The binder covered a largely hydrophobic, mostly helical surface, edged by acidic side chains, on a flagellar transcriptional activator family protein from Burkholderia. All structures were computed, and every effect on binding described here was calculated rather than measured.

Target sequence: MAEQDDIFGAIEALNLTYLGLVQQMLQIDREVAARELGISNRMAAWIIALTPDQIEELASRSEPLCDLREEVVPARA

Starting sequence of the 85-residue minibinder: SRVKSLVGFPLSKTFYVALPEVEKGGIRILMIIRIRRLSKRRFRVKLIQAFIDKGGRGPVEASYMDITASSAEEVARIVIRRVLN

Folding the sequences together gives this model.
Amino acid sequence: MAEQDDIFGAIEALNLTYLGLVQQMLQIDREVAARELGISNRMAAWIIALTPDQIEELASRSEPLCDLREEVVPARA
Amino acid sequence: SRVKSLVGFPLSKTFYVALPEVEKGGIRILMIIRIRRLSKRRFRVKLIQAFIDKGGRGPVEASYMDITASSAEEVARIVIRRVLN
């Protein structure tokens, strides 16, 4: 089955775009971005510190990361 | 039709849309749209934007609008049209 609608591929692309945007917004203005995105200070600090490799690893999850709360952060492998 | 990348997967009544970066007049604009369903045809939209100048600086702003539409997909299209103007 050769469809563009591969759910895992679509979820990965969404997670990469979303997480990258969130990180950039936090880097520009941490307090405002965290408030408007609904991200705790702890979560914001963690997202800001993510490396490109870590972002790629998180984006490979099978679940959307759009609602970044502590319960959606994956456990360490 | 295909709309999967514009509307995130709902975990509740809330939908997220992350948009590609747009550039207007030398300003880079990053956008995240959060769409919350209030009722069958009523949605509350939070548009979060970062306006980045050539120095890599600029404000992060949020604005709200309420939109009547048949789906979160339609709401996203309306908001995108407005922000591209």
């Amino acid at each position: 089955m050769a469809e563009q609608d591969d759910i895992f591929g679509a979820i990965e692309a969404l997670n990469l775009t979303y997480l990258g945007l969130v990180q950039q917004m936090l880097q520009i203005d941490r307090e405002v971005a965290a408030r408007e995105l609904g991200i705790s200070n702890r979560m914001a600090a963690w997202i800001i510190a993510l490396t490109p490799d870590q972002i790629e690893e998180l984006a490979s999850r099978s679940e959307p990361l759009c609602d970044l709360r502590e319960e959606v952060v994956p456990a360490r492998a | 039709s295909r709309v999967k990348s514009l509307v995130g997967f709902p975990l509740s009544k809330t939908f997220y849309v992350a948009l590609p970066e747009v550039e207007k007049g030398g300003i880079r604009i990053l956008m995240i749209i959060r769409i919350r369903r209030l009722s069958k045809r009523r949605f509350r939209v939070k548009l979060i934007q970062a306006f980045i100048d050539k120095g890599g600086r600029g404000p992060v702003e949020a604005s709200y609008m309420d939109i009547t539409a048949s789906s979160a997909e339609e709401v996203a299209r309306i908001v995108i049209r407005r922000v591209l103007n």

The starting design met the target mainly through four strands. Binder A18, L30, I32, I48 and I52 lay across target T17, Y18, L21, M25, I28 and L37, while binder F9 and Y16 reached target P64 and C66, respectively. On the fourth strand, V60 sat against target I28, D29, V32 and A33. Binder K46 formed a salt bridge and a backbone hydrogen bond with target E36.

Introduced into the starting design, P59H was predicted to boost binding greatly. The proline, on the fourth strand, had made no stable contact, and histidine only grazed target I28 and D29. However, neighboring binder V60 gained contact with target M25 and a backbone hydrogen bond to target D29. Removing proline, which constrains the backbone, may have let the strand settle against the target. This mutant became the running best.

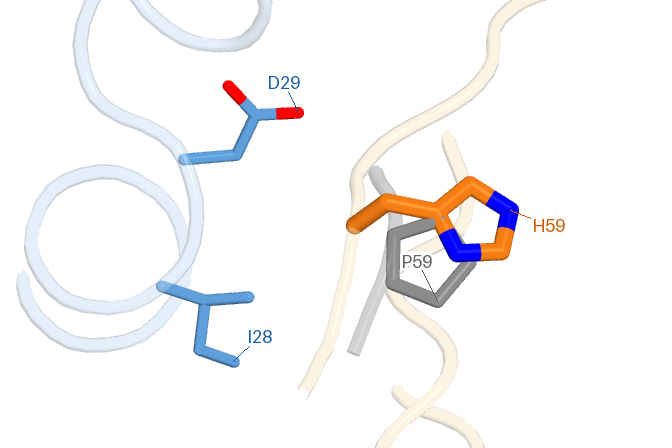
P59H beside target I28 and D29, with the old side chain gray, the new one orange and target residues blue. Here and below, any dashes link polar atoms that lie close in one sampled model; the discussion ignores those that don't recur across predictions.

E21Q/Y64R was probably indistinguishable in affinity from the running best and was not kept. These positions, on the first and fourth strands, made no lasting target contact before or after mutation.

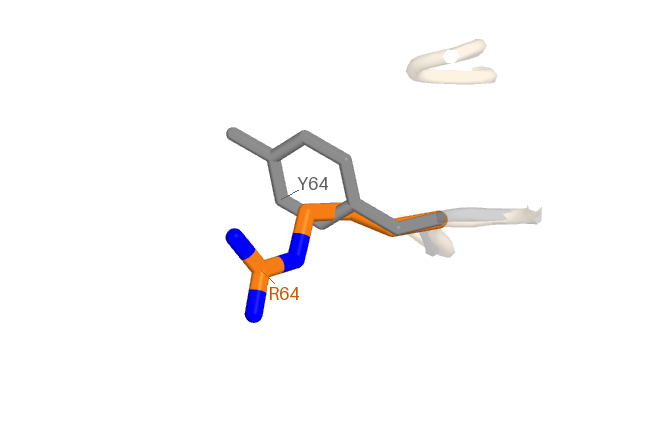
Y64R, with no target residue close enough to draw.

With L30H/K46Y/I52F, binding was expected to fall sharply, and the complex could not be modelled reliably. The mutations put a polar ring against target L21, removed the charge paired with target E36 and added bulk beside target I28. Any of these could have been responsible.

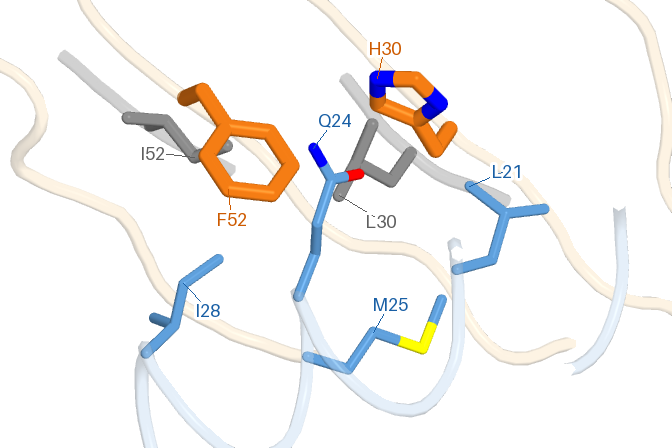
L30H and I52F near target L21, Q24, M25 and I28.

Carrying A62L, the binder was probably much weaker than the running best. Alanine on the fourth strand had rested against target E36, whereas leucine yielded no dependable binding arrangement. The space there may have admitted only a small side chain.

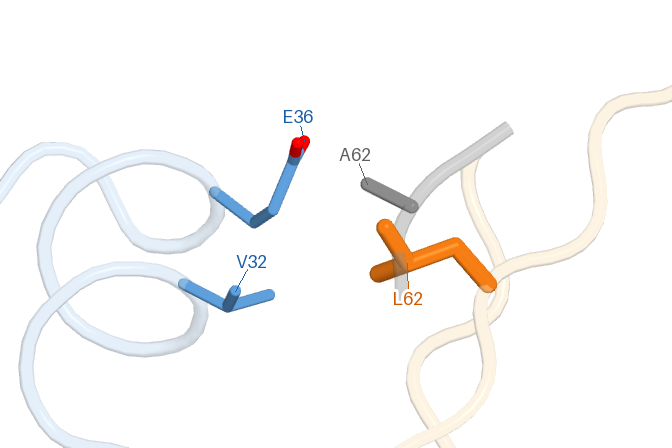
A62L beside target V32 and E36.

In the model, A50M appeared unfavorable to binding. On the third strand, methionine kept alanine's contact with target M25 and also reached target I28, but the binder shifted and its V60 lost target M25. The longer side chain may have displaced its surroundings instead of filling a gap.

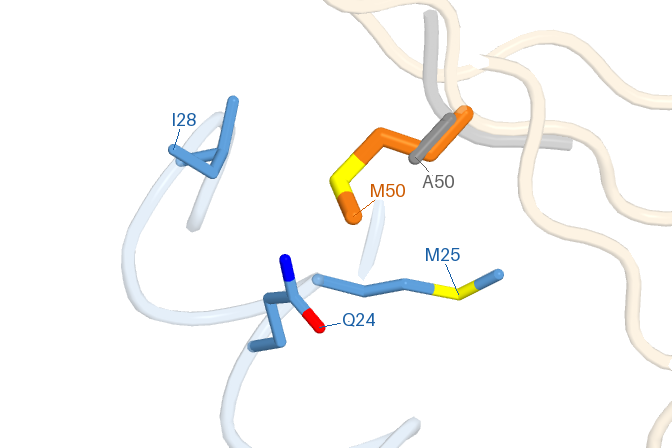
A50M near target Q24, M25 and I28.

V7L seemed to leave predicted affinity intact and was not retained. Although the binder moved, neither valine nor leucine at this loop position engaged the target consistently.

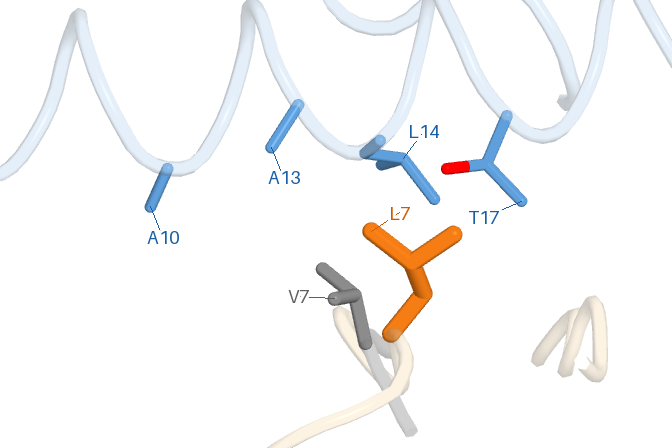
V7L with target A10, A13, L14 and T17.

Swapped into the running best, F9Y/Y16K/R36K improved predicted binding. Lysine 16, on the first strand, kept tyrosine's contacts with target Y18 and C66 and added a salt bridge to target D67. The binder repositioned, its loop residue 9 left target I11 and L14, and its V60 left target M25; binder position 36 stayed out of contact. The new charge pair was a plausible, though not isolated, source of the gain. All three mutations were carried forward.

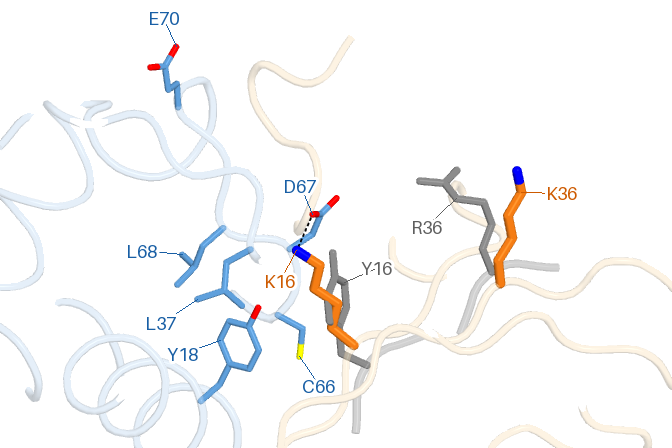
Y16K and R36K near target Y18, L37, C66 and D67.

The reversion Y9F probably bound about as tightly as the running best and was not adopted. The binder shifted, but phenylalanine did not recover its earlier contacts. This suggested that the preceding gain had not depended on tyrosine 9.

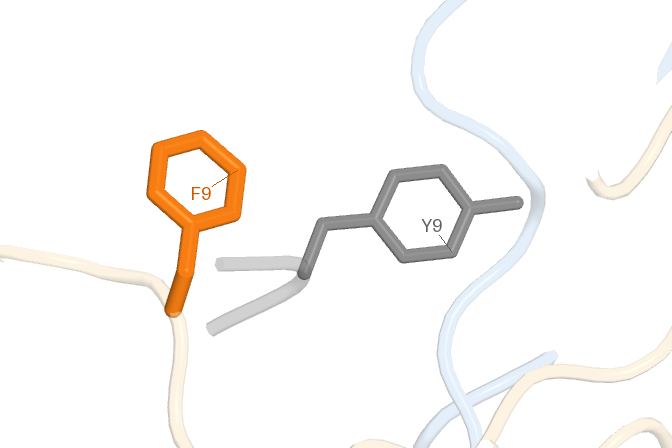
Y9F, with the old binder laid onto the new pose and no target residue close enough to draw.

For V3I/K4N/K46E, a large decrease in binding was expected. Loop positions 3 and 4 remained out of contact, while glutamate 46 lost the salt bridge and hydrogen bond to target E36 and hardly reached it. Repulsion between the carboxylates was the likeliest cause. In the shifted complex, binder R34 gained hydrogen bonds to the backbone of target E36 and L37, evidently without compensating.

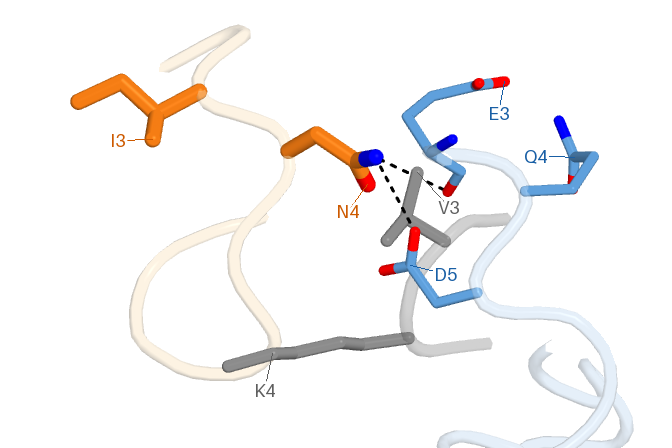
V3I and K4N near target E3, Q4 and D5, with the old binder laid onto the new pose.

With L6Q/V60L/A62Q, the binder was probably far weaker, and its placement on the target became uncertain. Loop residue L6 had been out of contact, but the other mutations enlarged side chains facing target D29, V32, A33 and E36. Crowding would agree with the A62L result, although the individual effects were not separated.

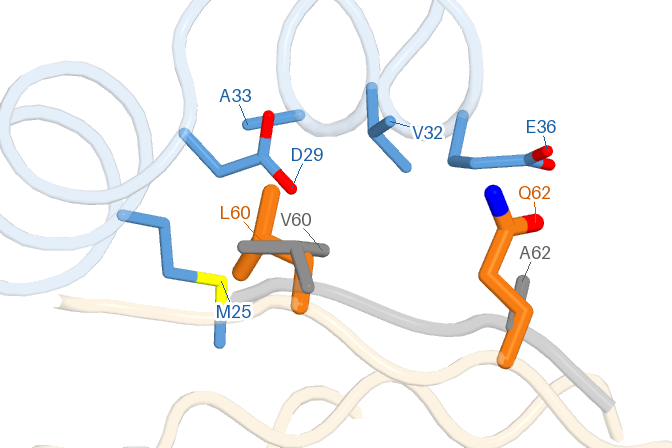
V60L and A62Q near target D29, V32, A33 and E36, with the mutant laid onto the earlier design's pose.

V7L/E21Q appeared strongly unfavorable to computed binding. Neither position contacted the target before or after, yet the binder moved, separating its K16, I32 and I52 from target C66, Y18 and I28, respectively. Both mutations had appeared in neutral mutants of an earlier background, and their own contacts did not explain the loss.

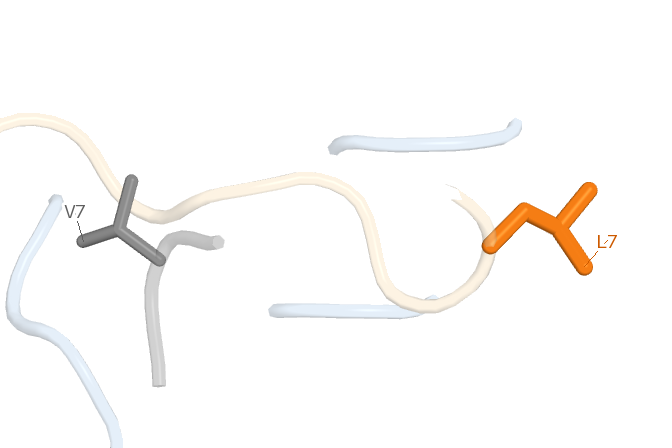
V7L, with the old binder laid onto the new pose and no target residue close enough to draw.

L30F/R34Q/K46E seemed to diminish predicted affinity severely, leaving no trustworthy model of the complex. It again set a negative charge against target E36. It also enlarged the residue facing target L21 and Q24 and removed a second-strand arginine that lacked stable contacts, so the cause remained ambiguous.

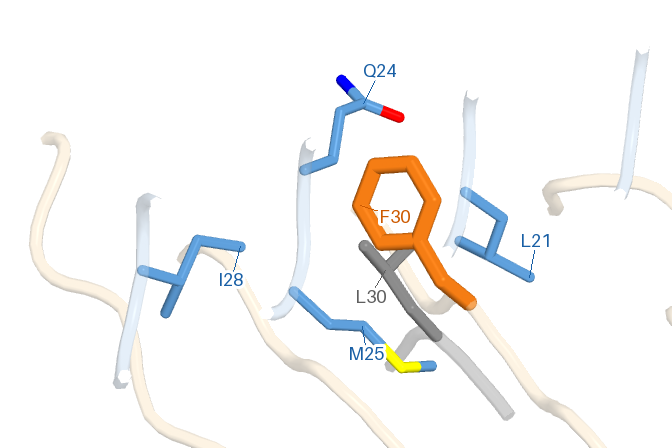
L30F near target L21, Q24, M25 and I28.

Placed in the running best, K16Y/M31L impaired predicted binding. Tyrosine 16 retained target Y18 but lost target C66 and the salt bridge to target D67. Second-strand residue 31 only brushed target L21 and M25 in either form, and binder L30 gained target M25 as the complex rearranged. The lost charge pair may have contributed.

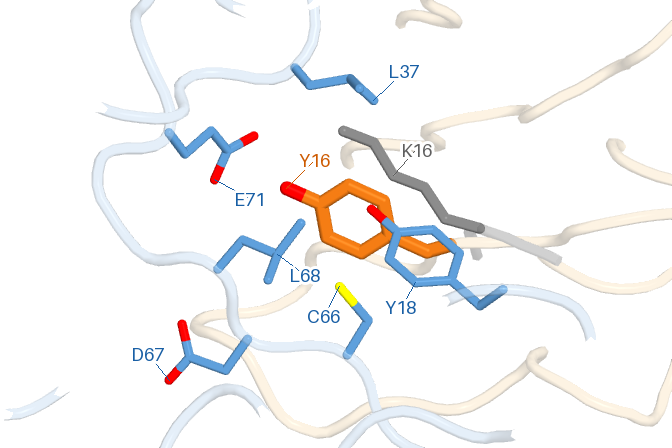
K16Y near target Y18, C66 and D67.

M31L alone was also probably looser than the running best. Its marginal contacts were unchanged, but the binder shifted, its L30 again reached target M25, and its K16 lost target Y18. Branched leucine may have altered how the sheet sat. The previous loss therefore could not be assigned simply to K16Y.

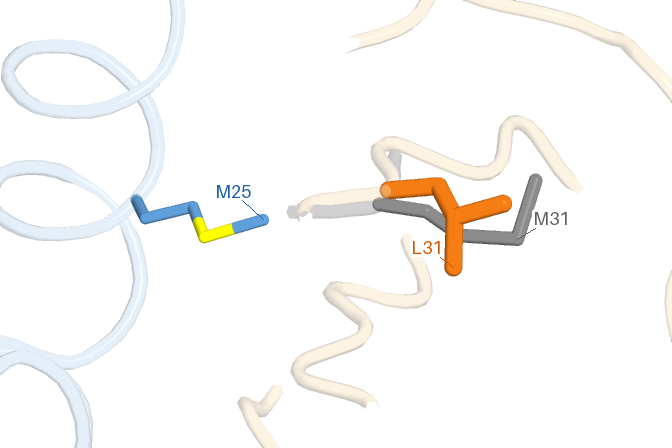
M31L beside target M25.

Binding of Y9F/K16Y/K46R was expected to decrease. Arginine 46 reproduced lysine's interactions with target E36, residue 9 stayed detached, and binder R28 gained a hydrogen bond to target Q24 in a shifted arrangement. Tyrosine 16 again lacked contact with target C66 and D67. Since Y9F alone had been neutral, this pointed tentatively to K16Y, without excluding K46R.

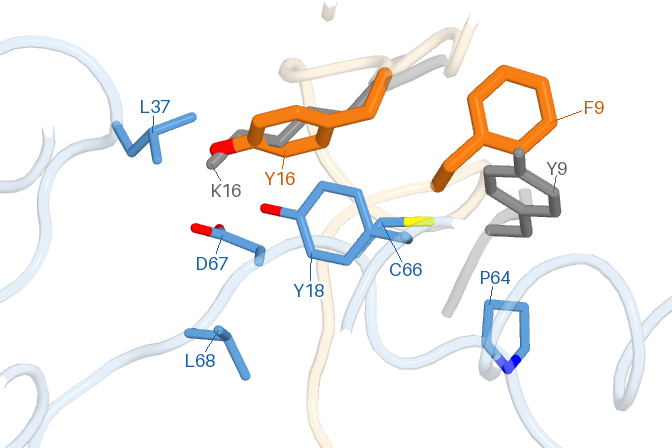
K16Y and Y9F near target Y18, P64, C66 and D67.

Carrying Y9F/P20A, the binder was probably stronger than the running best. Alanine 20, on the first strand, only skimmed target L21, but the binder moved and F9 now nestled against target I11, L14 and P64. Binder L11 and V17 gained target C66 and binder L19 gained target L14, while binder K16 left target Y18 and C66. Because Y9F alone had not helped, removing the proline probably enabled this arrangement, possibly together with the phenylalanine. This mutant became the running best.

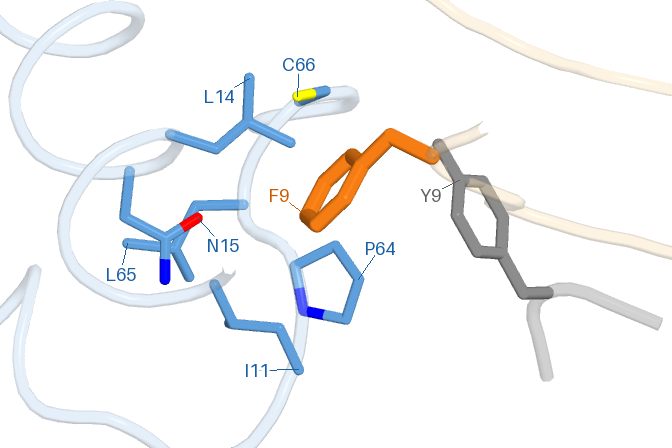
Y9F near target I11, L14, P64 and C66, with the old binder laid onto the new pose.

The model indicated that F9N/L19Y/V60E was highly unfavorable to binding. Asparagine 9 lost target I11 and L14, lying instead against target P64 and C66, while tyrosine 19 preserved leucine's contacts. Glutamate 60 lost target V32, A33 and the backbone hydrogen bond to target D29. Polar replacements at these hydrophobic sites, one of them an acid near target D29, probably accounted for the decline.

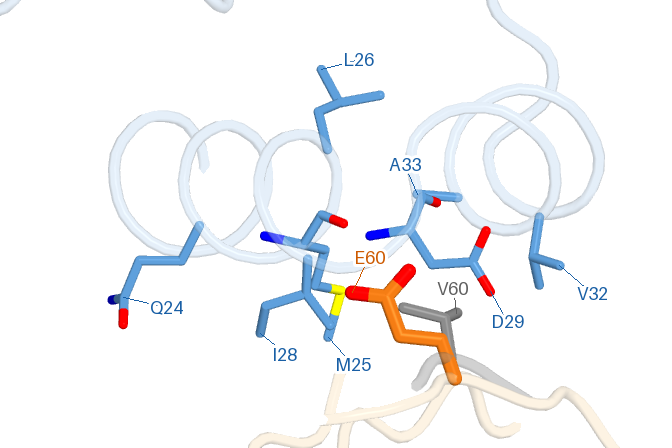
V60E near target M25, I28, D29, V32 and A33.

G25D/F51Y seemed to leave computed affinity unchanged and was not kept. Neither the loop position nor the third-strand position engaged the target. Elsewhere, binder V60 gained target I28, while binder F9 and R34 lost contact with target I11 and L37, respectively.

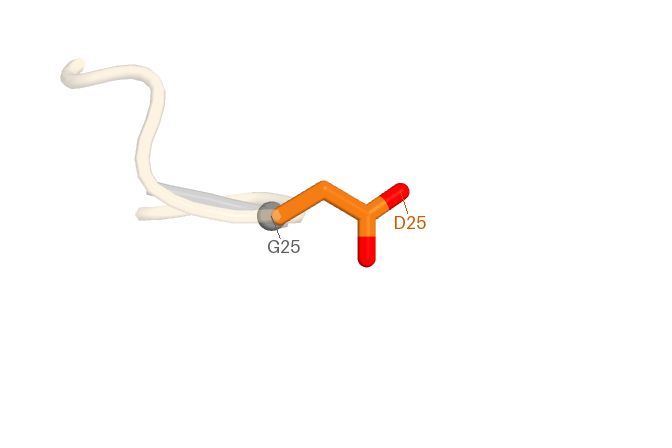
G25D, with no target residue close enough to draw.

Swapped into the running best, A20P/R28A/K46R greatly impaired predicted binding, and no reliable complex emerged. It restored the first-strand proline and removed the arginine that had hydrogen-bonded to target Q24. K46R had earlier preserved the interactions with target E36, making the other mutations the likelier, though unproven, causes.

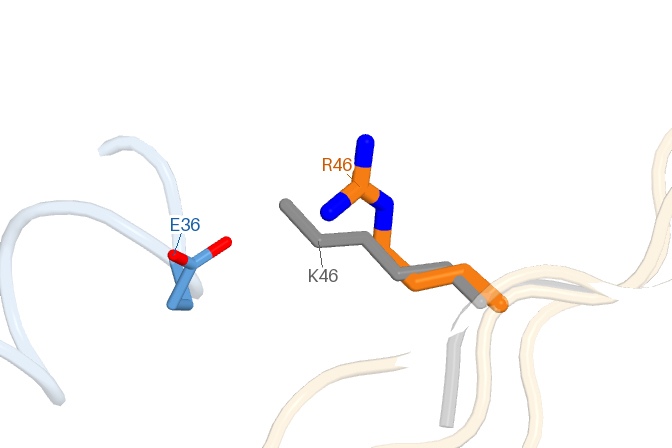
K46R beside target E36, with the mutant laid onto the earlier design's pose.

The best design overall was the Y9F/P20A mutant, which differed from the start by Y16K/P20A/R36K/P59H. Its interface was modelled with confidence, and it was predicted to bind far better than the starting design.

Final sequence: SRVKSLVGFPLSKTFKVALAEVEKGGIRILMIIRIKRLSKRRFRVKLIQAFIDKGGRGHVEASYMDITASSAEEVARIVIRRVLN

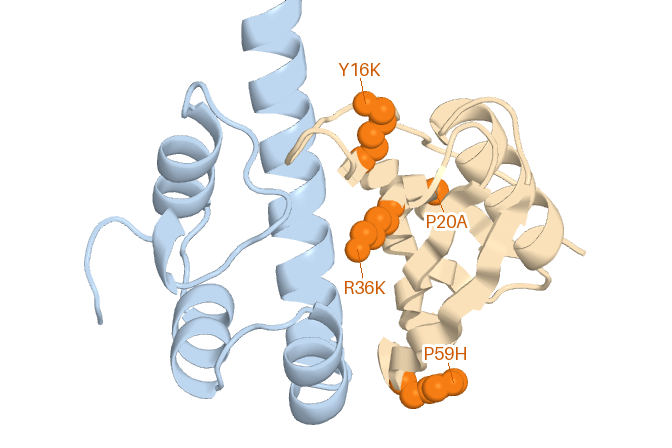
The final complex, with the target pale blue, the binder pale orange and side chains that differ from the start as orange spheres.

Overall, the predictions favored a hydrophobic sheet face, with binder L19, L30, I32, I48 and I52 covering the target surface from L14 through Y18, L21, M25 and I28 to L37. Binder F9 suited target I11, L14 and P64 once position 20 was alanine, and binder L11 and V17 covered target C66. Compact side chains were preferred at binder positions 50, 60 and 62, opposite target M25, V32, A33 and E36.

At the edges, the models favored a positive charge at binder position 46 for target E36, supported by hydrogen bonds from binder R34 to the nearby target backbone, from binder R28 to target Q24 and from the V60 backbone to target D29. Binder K16 appeared useful opposite target D67 in intermediate designs but was not among the final contacts. The predictions argued against proline at binder positions 20 and 59, extra bulk at 50 and 62, leucine at 31 and, on the evidence of combined mutations only, acidic residues at 46 and 60.